# Substitutions in a minibinder against a DinB-like protein

The target is a bacterial DinB-like domain-containing protein.

Target sequence: MPFRLDAVVAALARTPAVLDALLRTLPDEWVDGTEGPGTWSPRQVVAHLVDGERVDWTVRARAILAKETPTFAPYDIGGSVEQATDRPLTAWLDAFADARAENLAWLRSAHLTEVDLERTGIHPTFGLVTLRQLLATWVVHDHGHIVQIARTLARQSRDEVGPWTAFLSVFDG

Starting binder sequence: MSDKEIRKRDLEIAKEILEKYKNSPNPTPETMRELVRRAARQAAEEELGDDASDDADEALYREIKRRLEYLLDAYI

Predicted complex (target, then binder):
Amino acid sequence: MPFRLDAVVAALARTPAVLDALLRTLPDEWVDGTEGPGTWSPRQVVAHLVDGERVDWTVRARAILAKETPTFAPYDIGGSVEQATDRPLTAWLDAFADARAENLAWLRSAHLTEVDLERTGIHPTFGLVTLRQLLATWVVHDHGHIVQIARTLARQSRDEVGPWTAFLSVFDG
Amino acid sequence: MSDKEIRKRDLEIAKEILEKYKNSPNPTPETMRELVRRAARQAAEEELGDDASDDADEALYREIKRRLEYLLDAYI
């Protein structure tokens, strides 16, 4: 599908409601459940998403708009995941919704043009990238973590589905 | 290993993958996929040792590969 800024903004605006519907009233056992040793729980994924709202997406977008082809700082993932149990899930969900709303308010106010979308930055791993590519990646990043959460939630019932275990591909891997 | 120790090791592996990708001549999306497969295979072999069944090795490989994929997605 061709890039559409209005569709990107609409998708980004929906993610807090999707996470809220999947997670808010579930027992802690499900929210802190994992796919296995070393994997992230839904609480940890939401804590990671909050961190990205603060230090990643709009920081890089603003840098592209402020400078000619800036070099992005590397994103440091580790701290937020380890701090996830410091707060209840509802606090992480509320923090994510608030941070996303602030970032979208900025994005709408930027009135990005096609010229803006072609502006570039230097990603520490991938090299030259455009603002268009960054915004599309932000949407795909949301979807990837929604998939991760949904797969993790499904695994909490693995021992209860009886013979359907053989058919449910969500249990593969 | 504890969950925290596994997450720390996976993070180190992911950073190593990103550095290798950055330093690759003419990298493509297949370059990243191959780096992930190699790292996951090596980690599975180190965890299981020589006497593991083929089924157990393949299962652990797929699990580690998925962990690394999610972790790398979070780095982007």

Every structure and effect described here is computed rather than measured.

## Trial 1: Ile76Leu

Is Ile76Leu, at the binder's C-terminus, predicted to be deleterious to binding of the target?

Result: No, it is predicted to be neutral. In the starting design, which is the first reference, Ile76 rests against target Thr137 and its backbone hydrogen-bonds to target Arg60. Leucine keeps both interactions, touches target Phe126 and adds a hydrogen bond from its backbone to target His123. The extra contacts bring no clear benefit, which suggests that either hydrophobic isomer suits this spot. Ile76 stays.

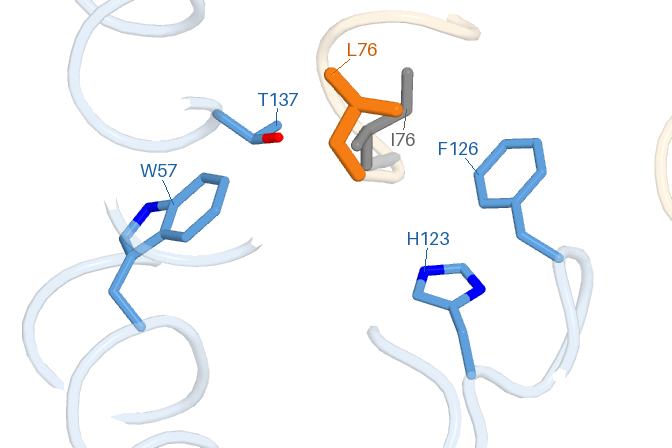
Ile76Leu, with the old side chain in gray, the new one in orange and target Trp57, His123, Phe126 and Thr137 in blue. Here and below, any dashes link polar atoms that lie close in one sampled model; only those that persist from model to model count as bonds in the text.

## Trial 2: Asp3Thr

What would you expect if Asp3Thr were applied to the binder?

Result: Expect weaker binding, most likely. Asp3, at the start of the binder's first helix, hydrogen-bonds to the backbone of target Gly38. Threonine loses that bond and only grazes target Pro37 and Gly38, perhaps because its branched side chain fits this loop poorly. Binder Arg7 gains hydrogen bonds to target Gln44 and the Thr39 backbone, and binder Ile76 reaches target His141, but these do not compensate. Asp3 stays.

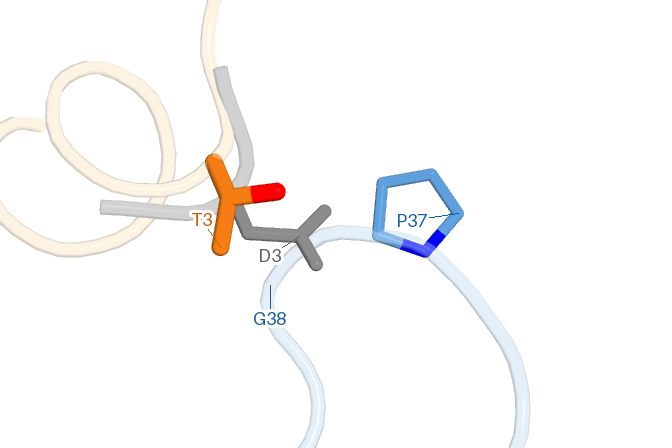
Asp3Thr beside target Pro37 and Gly38.

## Trial 3: Asp3Ala and Tyr21Ile

Is the variant with Asp3Ala and Tyr21Ile predicted to bind the target more strongly?

Result: No, it appears comparable. Alanine gives up the hydrogen bond to target Gly38. Further along the first helix, Tyr21 lies against target Thr125 and Phe126, whereas isoleucine reaches only Thr125. Binder Ile76 again picks up target His141. The two substitutions cannot be judged separately, but the outcome suggests that losing the Gly38 bond need not be costly and may not fully explain the threonine result. Neither is kept.

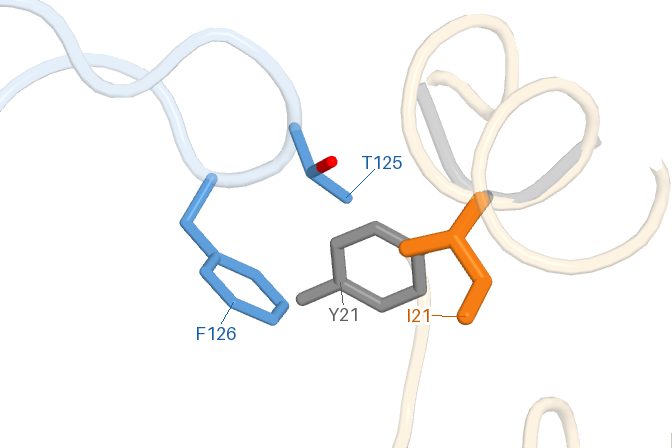
Tyr21Ile beside target Thr125 and Phe126.

## Trial 4: Arg67Phe

Is Arg67Phe predicted to be deleterious to binding?

Result: Yes, it is deleterious in the prediction. Arg67, in the binder's third helix, lies along target Gly38 and Thr39, and phenylalanine retains only the Thr39 contact. A long, flexible, polar side chain plausibly follows this loop better than a rigid ring. A new salt bridge between binder Arg66 and target Glu35 does not rescue the variant, so Arg67 stays.

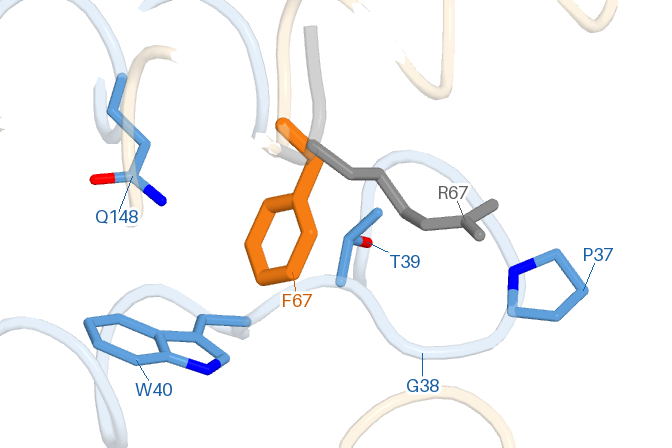
Arg67Phe with target Pro37, Gly38, Thr39, Trp40 and Gln148.

## Trial 5: Arg62Leu

What would you expect from placing Arg62Leu in the binder's third helix?

Result: Expect roughly unchanged binding. Arg62 only brushes Gly173, the target's last residue, and leucine makes no lasting contact with the target. There seems to be little interaction here to lose, even though a charge is removed. The reference is unchanged.

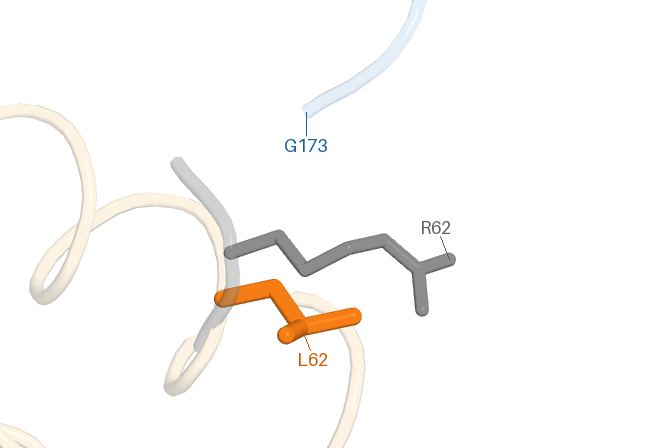
Arg62Leu near target Gly173.

## Trial 6: Met32Leu and Glu58Asp

Is a binder carrying Met32Leu and Glu58Asp predicted to bind more strongly?

Result: No, its predicted binding is comparable. Met32, in the second helix, has a marginal contact with target Phe126 that leucine lacks. Position 58, in the third helix, has no persistent target contact as glutamate or aspartate. Both substitutions preserve the side chain's general chemistry and lie outside the main interface, which probably explains the result. Neither is carried forward.

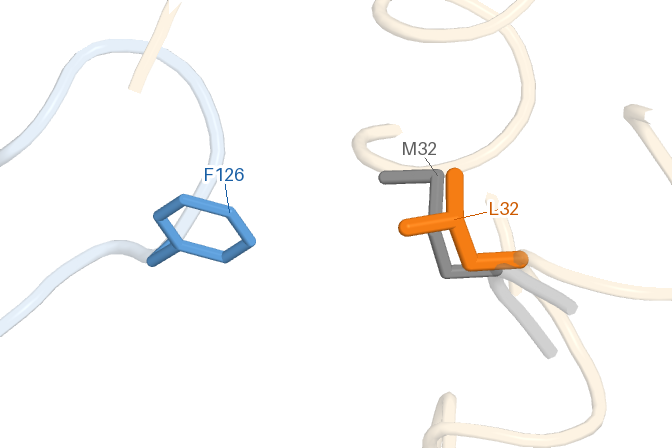
Met32Leu, one of the paired substitutions, near target Phe126.

## Trial 7: Met32Leu

Is Met32Leu on its own expected to be deleterious?

Result: No, it is predicted to be neutral. The faint contact with target Phe126 disappears again, while binder Ile76 gains contact with target His141. Since Met32Leu is neutral with or without Glu58Asp, the previous trial is unlikely to have hidden opposing effects. The starting design remains the reference.

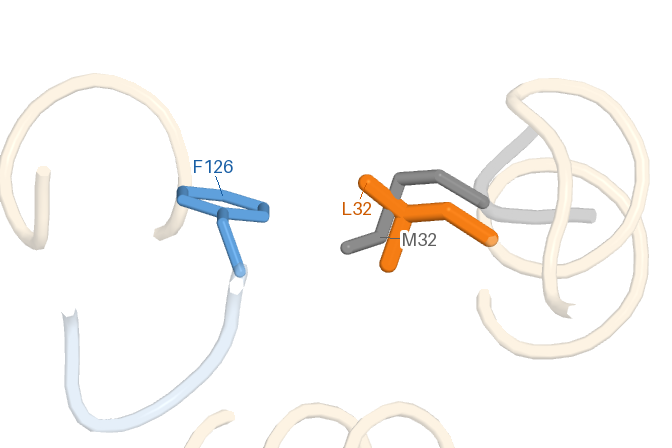
Met32Leu alone, shown with target Phe126.

## Trial 8: Tyr21Gln and Ala74Val

What would you expect if Tyr21Gln and Ala74Val were applied together?

Result: Expect weaker binding, probably. In the reference, Tyr21 contacts target Thr125 and Phe126, and Ala74, near the end of the third helix, sits against target Trp40 and His48. The variant cannot be placed reliably on the target, so its contacts are unknown. Valine may crowd a space suited to a methyl group, or glutamine may be a poor stand-in for an aromatic ring, but neither can be singled out. Both are discarded.

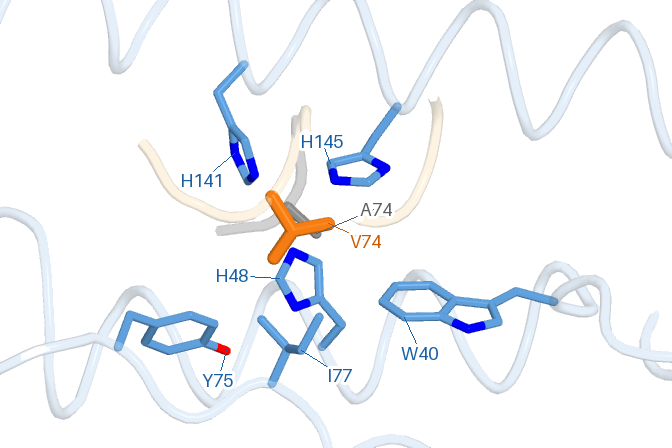
Ala74Val with target Trp40, His48, Tyr75, Ile77, His141 and His145.

## Trial 9: Leu71Asn

Is the Leu71Asn variant predicted to bind the target more strongly?

Result: No, it appears comparable. Leu71, in the third helix, makes hydrophobic contact with target Trp40 and Ile77, which the polar asparagine only skims. Loosening such packing is often costly, and the contacts do not explain why it is tolerated here. Leu71 stays.

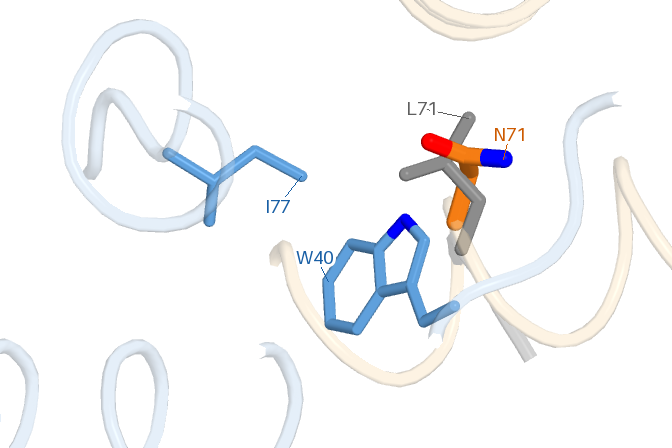
Leu71Asn beside target Trp40 and Ile77.

## Trial 10: Tyr75Ser

Is Tyr75Ser in the binder predicted to be deleterious to binding?

Result: No; it is predicted to be advantageous. Binder Tyr75, at the end of the third helix, leans on target Ile77 and the target's own Tyr75. Serine keeps only the Ile77 contact, while binder Tyr70 gains contact with target Glu35 and binder Ile76 with target His141. Removing the bulky ring may let this end of the helix settle more comfortably. The His141 contact alone is an unlikely explanation, since it also appears in variants that do not improve. The Tyr75Ser design becomes the reference.

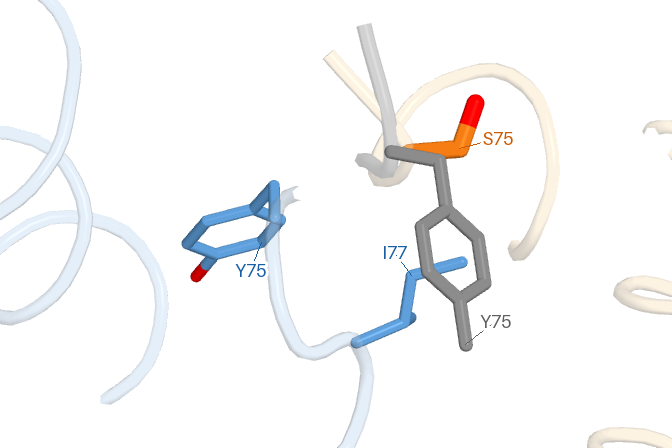
Binder Tyr75Ser beside target Tyr75 and Ile77.

## Trial 11: Lys22Leu

What would you expect if Lys22Leu were added to this reference?

Result: Expect much weaker binding. Lysine and leucine at this first-helix position both make only glancing contact with target Pro124 and Thr125, so the local contacts do not explain the large drop. Elsewhere, binder Tyr70 loses its packing and a hydrogen bond with target Glu35, and binder Ile76 loses contact with target Trp57. Binder Arg66 forms a salt bridge with target Glu35, while binder Arg62 and Leu71 gain contact with target Gly173 and Ile77, respectively. These distant changes may reflect a shift in how the binder sits. Lys22 stays.

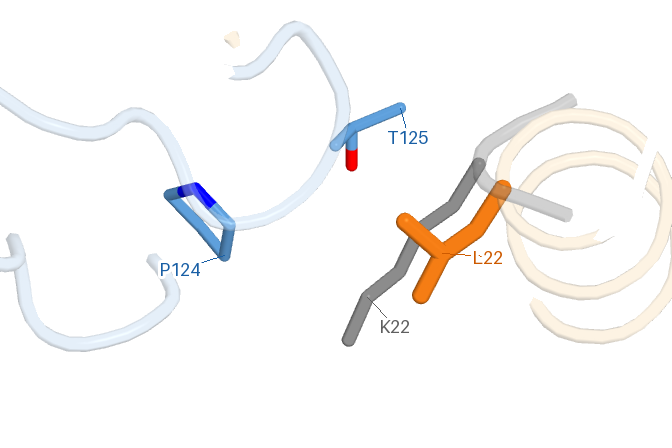
Lys22Leu near target Pro124 and Thr125.

## Trial 12: Asp3Ser and Asp73Met

Is the variant with Asp3Ser and Asp73Met predicted to bind more strongly?

Result: Yes, stronger binding is predicted. In the current reference, Asp3 only grazes target Pro37 and Gly38, whereas serine rests on Pro37 and hydrogen-bonds to the Gly38 backbone. In the third helix, Asp73 scarcely reaches target His141, whereas methionine lies across target Gly144 and His145. Glycine leaves an open patch on a helix, which a long nonpolar side chain may cover well.

Binder Arg66, Leu71 and Ile76 also gain contact with target Arg151, Ile77 and Thr137, respectively, while binder Tyr70 lets go of target Glu35. Neither substitution can take sole credit, and both enter the new reference alongside Tyr75Ser.

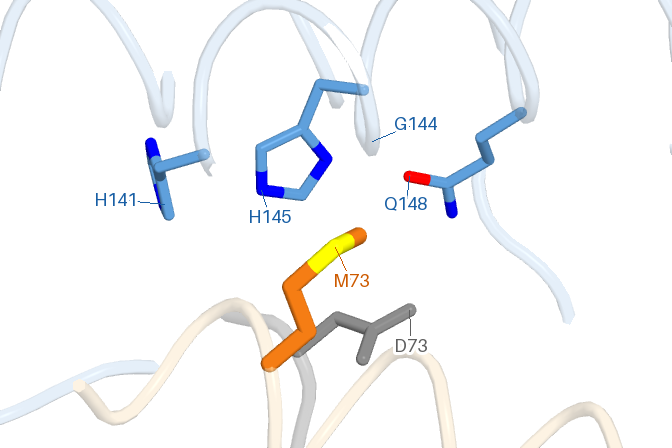
Asp73Met with target His141, Gly144, His145 and Gln148.

## Trial 13: Leu18Lys

Is Leu18Lys expected to be deleterious to binding?

Result: No; the prediction finds it advantageous. Leucine and lysine at this first-helix position both lie against target Thr125, so the contacts do not reveal the reason. Lysine may preserve the packing through its hydrocarbon stem while offering a charged tip to water. Leu18Lys joins the reference.

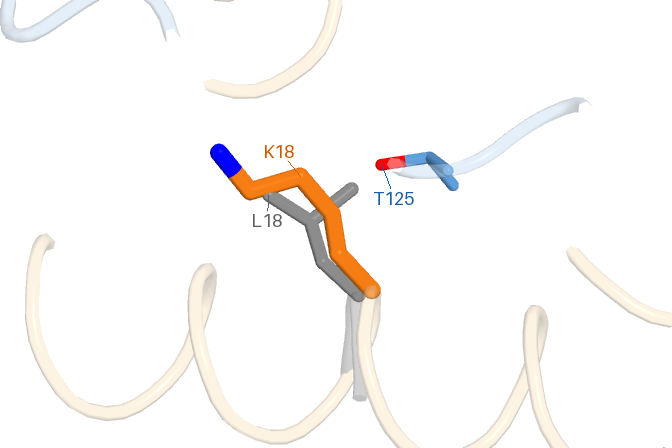
Leu18Lys beside target Thr125.

## Trial 14: Ser3Thr and Met73Gln

What would you expect from applying Ser3Thr and Met73Gln to the binder?

Result: Expect binding to weaken, most likely. Threonine loses serine's hydrogen bond to the target Gly38 backbone. Glutamine still lies across target Gly144 and His145, and adds hydrogen bonds to His145 and the Gly144 backbone. Binder Arg7 bonds to target Gln44 and binder Tyr70 regains target Glu35, but binder Lys4 and Leu71 lose contact with target Glu82 and Ile77, respectively.

New hydrogen bonds evidently do not guarantee a better prediction. Threonine is a suspect because it also fares worse in Trial 2, although glutamine's share is not isolated. Ser3 and Met73 stay.

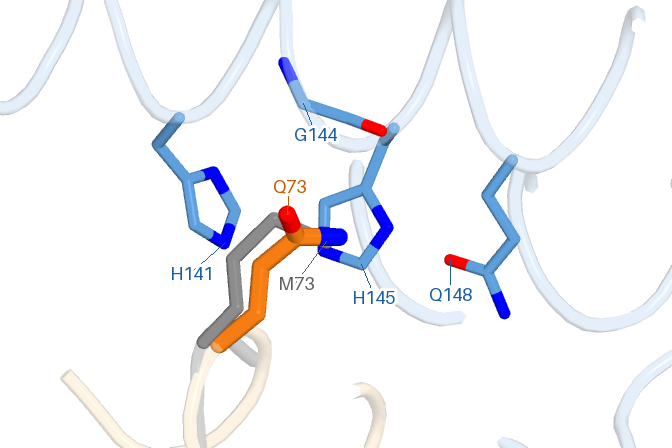
Met73Gln with target His141, Gly144, His145 and Gln148.

## Trial 15: Lys22Arg

Is the Lys22Arg variant predicted to bind the target more strongly?

Result: No, it appears comparable. Arginine, like lysine, only brushes target Pro124 and Thr125. Set beside the large loss with leucine, this suggests that a long, positive or at least polar side chain matters here for reasons the direct contacts do not show. Lys22 stays.

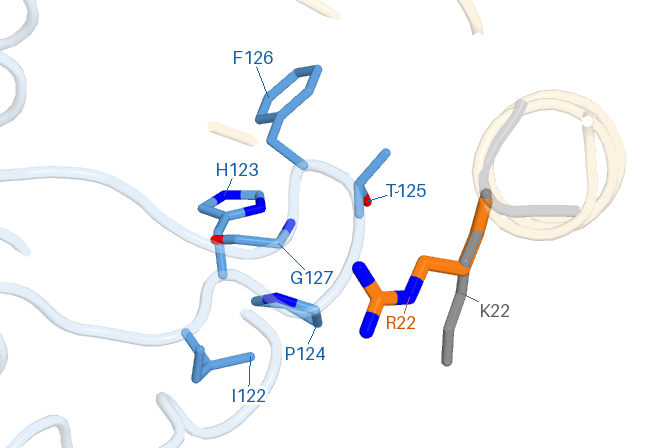
Lys22Arg near the target segment from Ile122 to Gly127, including Pro124 and Thr125.

## The final design

The best design is the reference established in Trial 13, carrying Asp3Ser, Leu18Lys, Asp73Met and Tyr75Ser. Its predicted binding is far better than that of the start, and its interface is modelled with confidence.

Final binder sequence: MSSKEIRKRDLEIAKEIKEKYKNSPNPTPETMRELVRRAARQAAEEELGDDASDDADEALYREIKRRLEYLLMASI

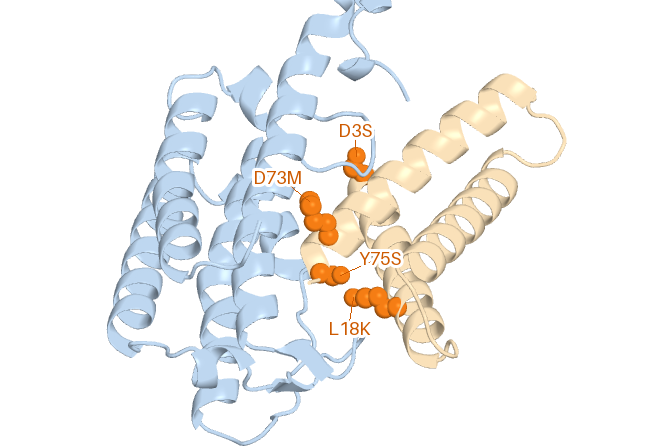
The final complex, with the target in pale blue, the binder in pale orange and the side chains that differ from the start as orange spheres.

## What the predictions favor

The binder's first and third helices carry the modelled interface. In the first, Ser3, Ile6 and Arg7 meet the target's Pro37–Gly38 loop, and Arg7 forms a salt bridge with target Glu82. Binder Leu11 contacts target Ile77, while binder Lys18 and Tyr21 meet the target loop around Thr125. The predictions favor lysine over leucine at position 18 and lysine or arginine at 22. They also favor a small hydrogen-bonding serine at 3 in combination with methionine at 73.

In the third helix, the favored design lays that nonpolar methionine over target Gly144 and His145, a flexible arginine at 67 along target Gly38 and Thr39, and Tyr70 against target Gln148. The binder ends with small side chains, alanine at 74 and serine at 75, followed by a hydrophobic residue at 76. Isoleucine there contacts target Trp57, Thr137 and His141 while its backbone bonds to target Arg60 and His123, and leucine does about as well in the starting design. Binder positions 32, 58, 62 and 71 tolerate the substitutions tried.

The predictions argue against threonine at binder position 3, phenylalanine at 67, a bulky tyrosine at 75, glutamine at 21 combined with valine at 74, and especially leucine at 22.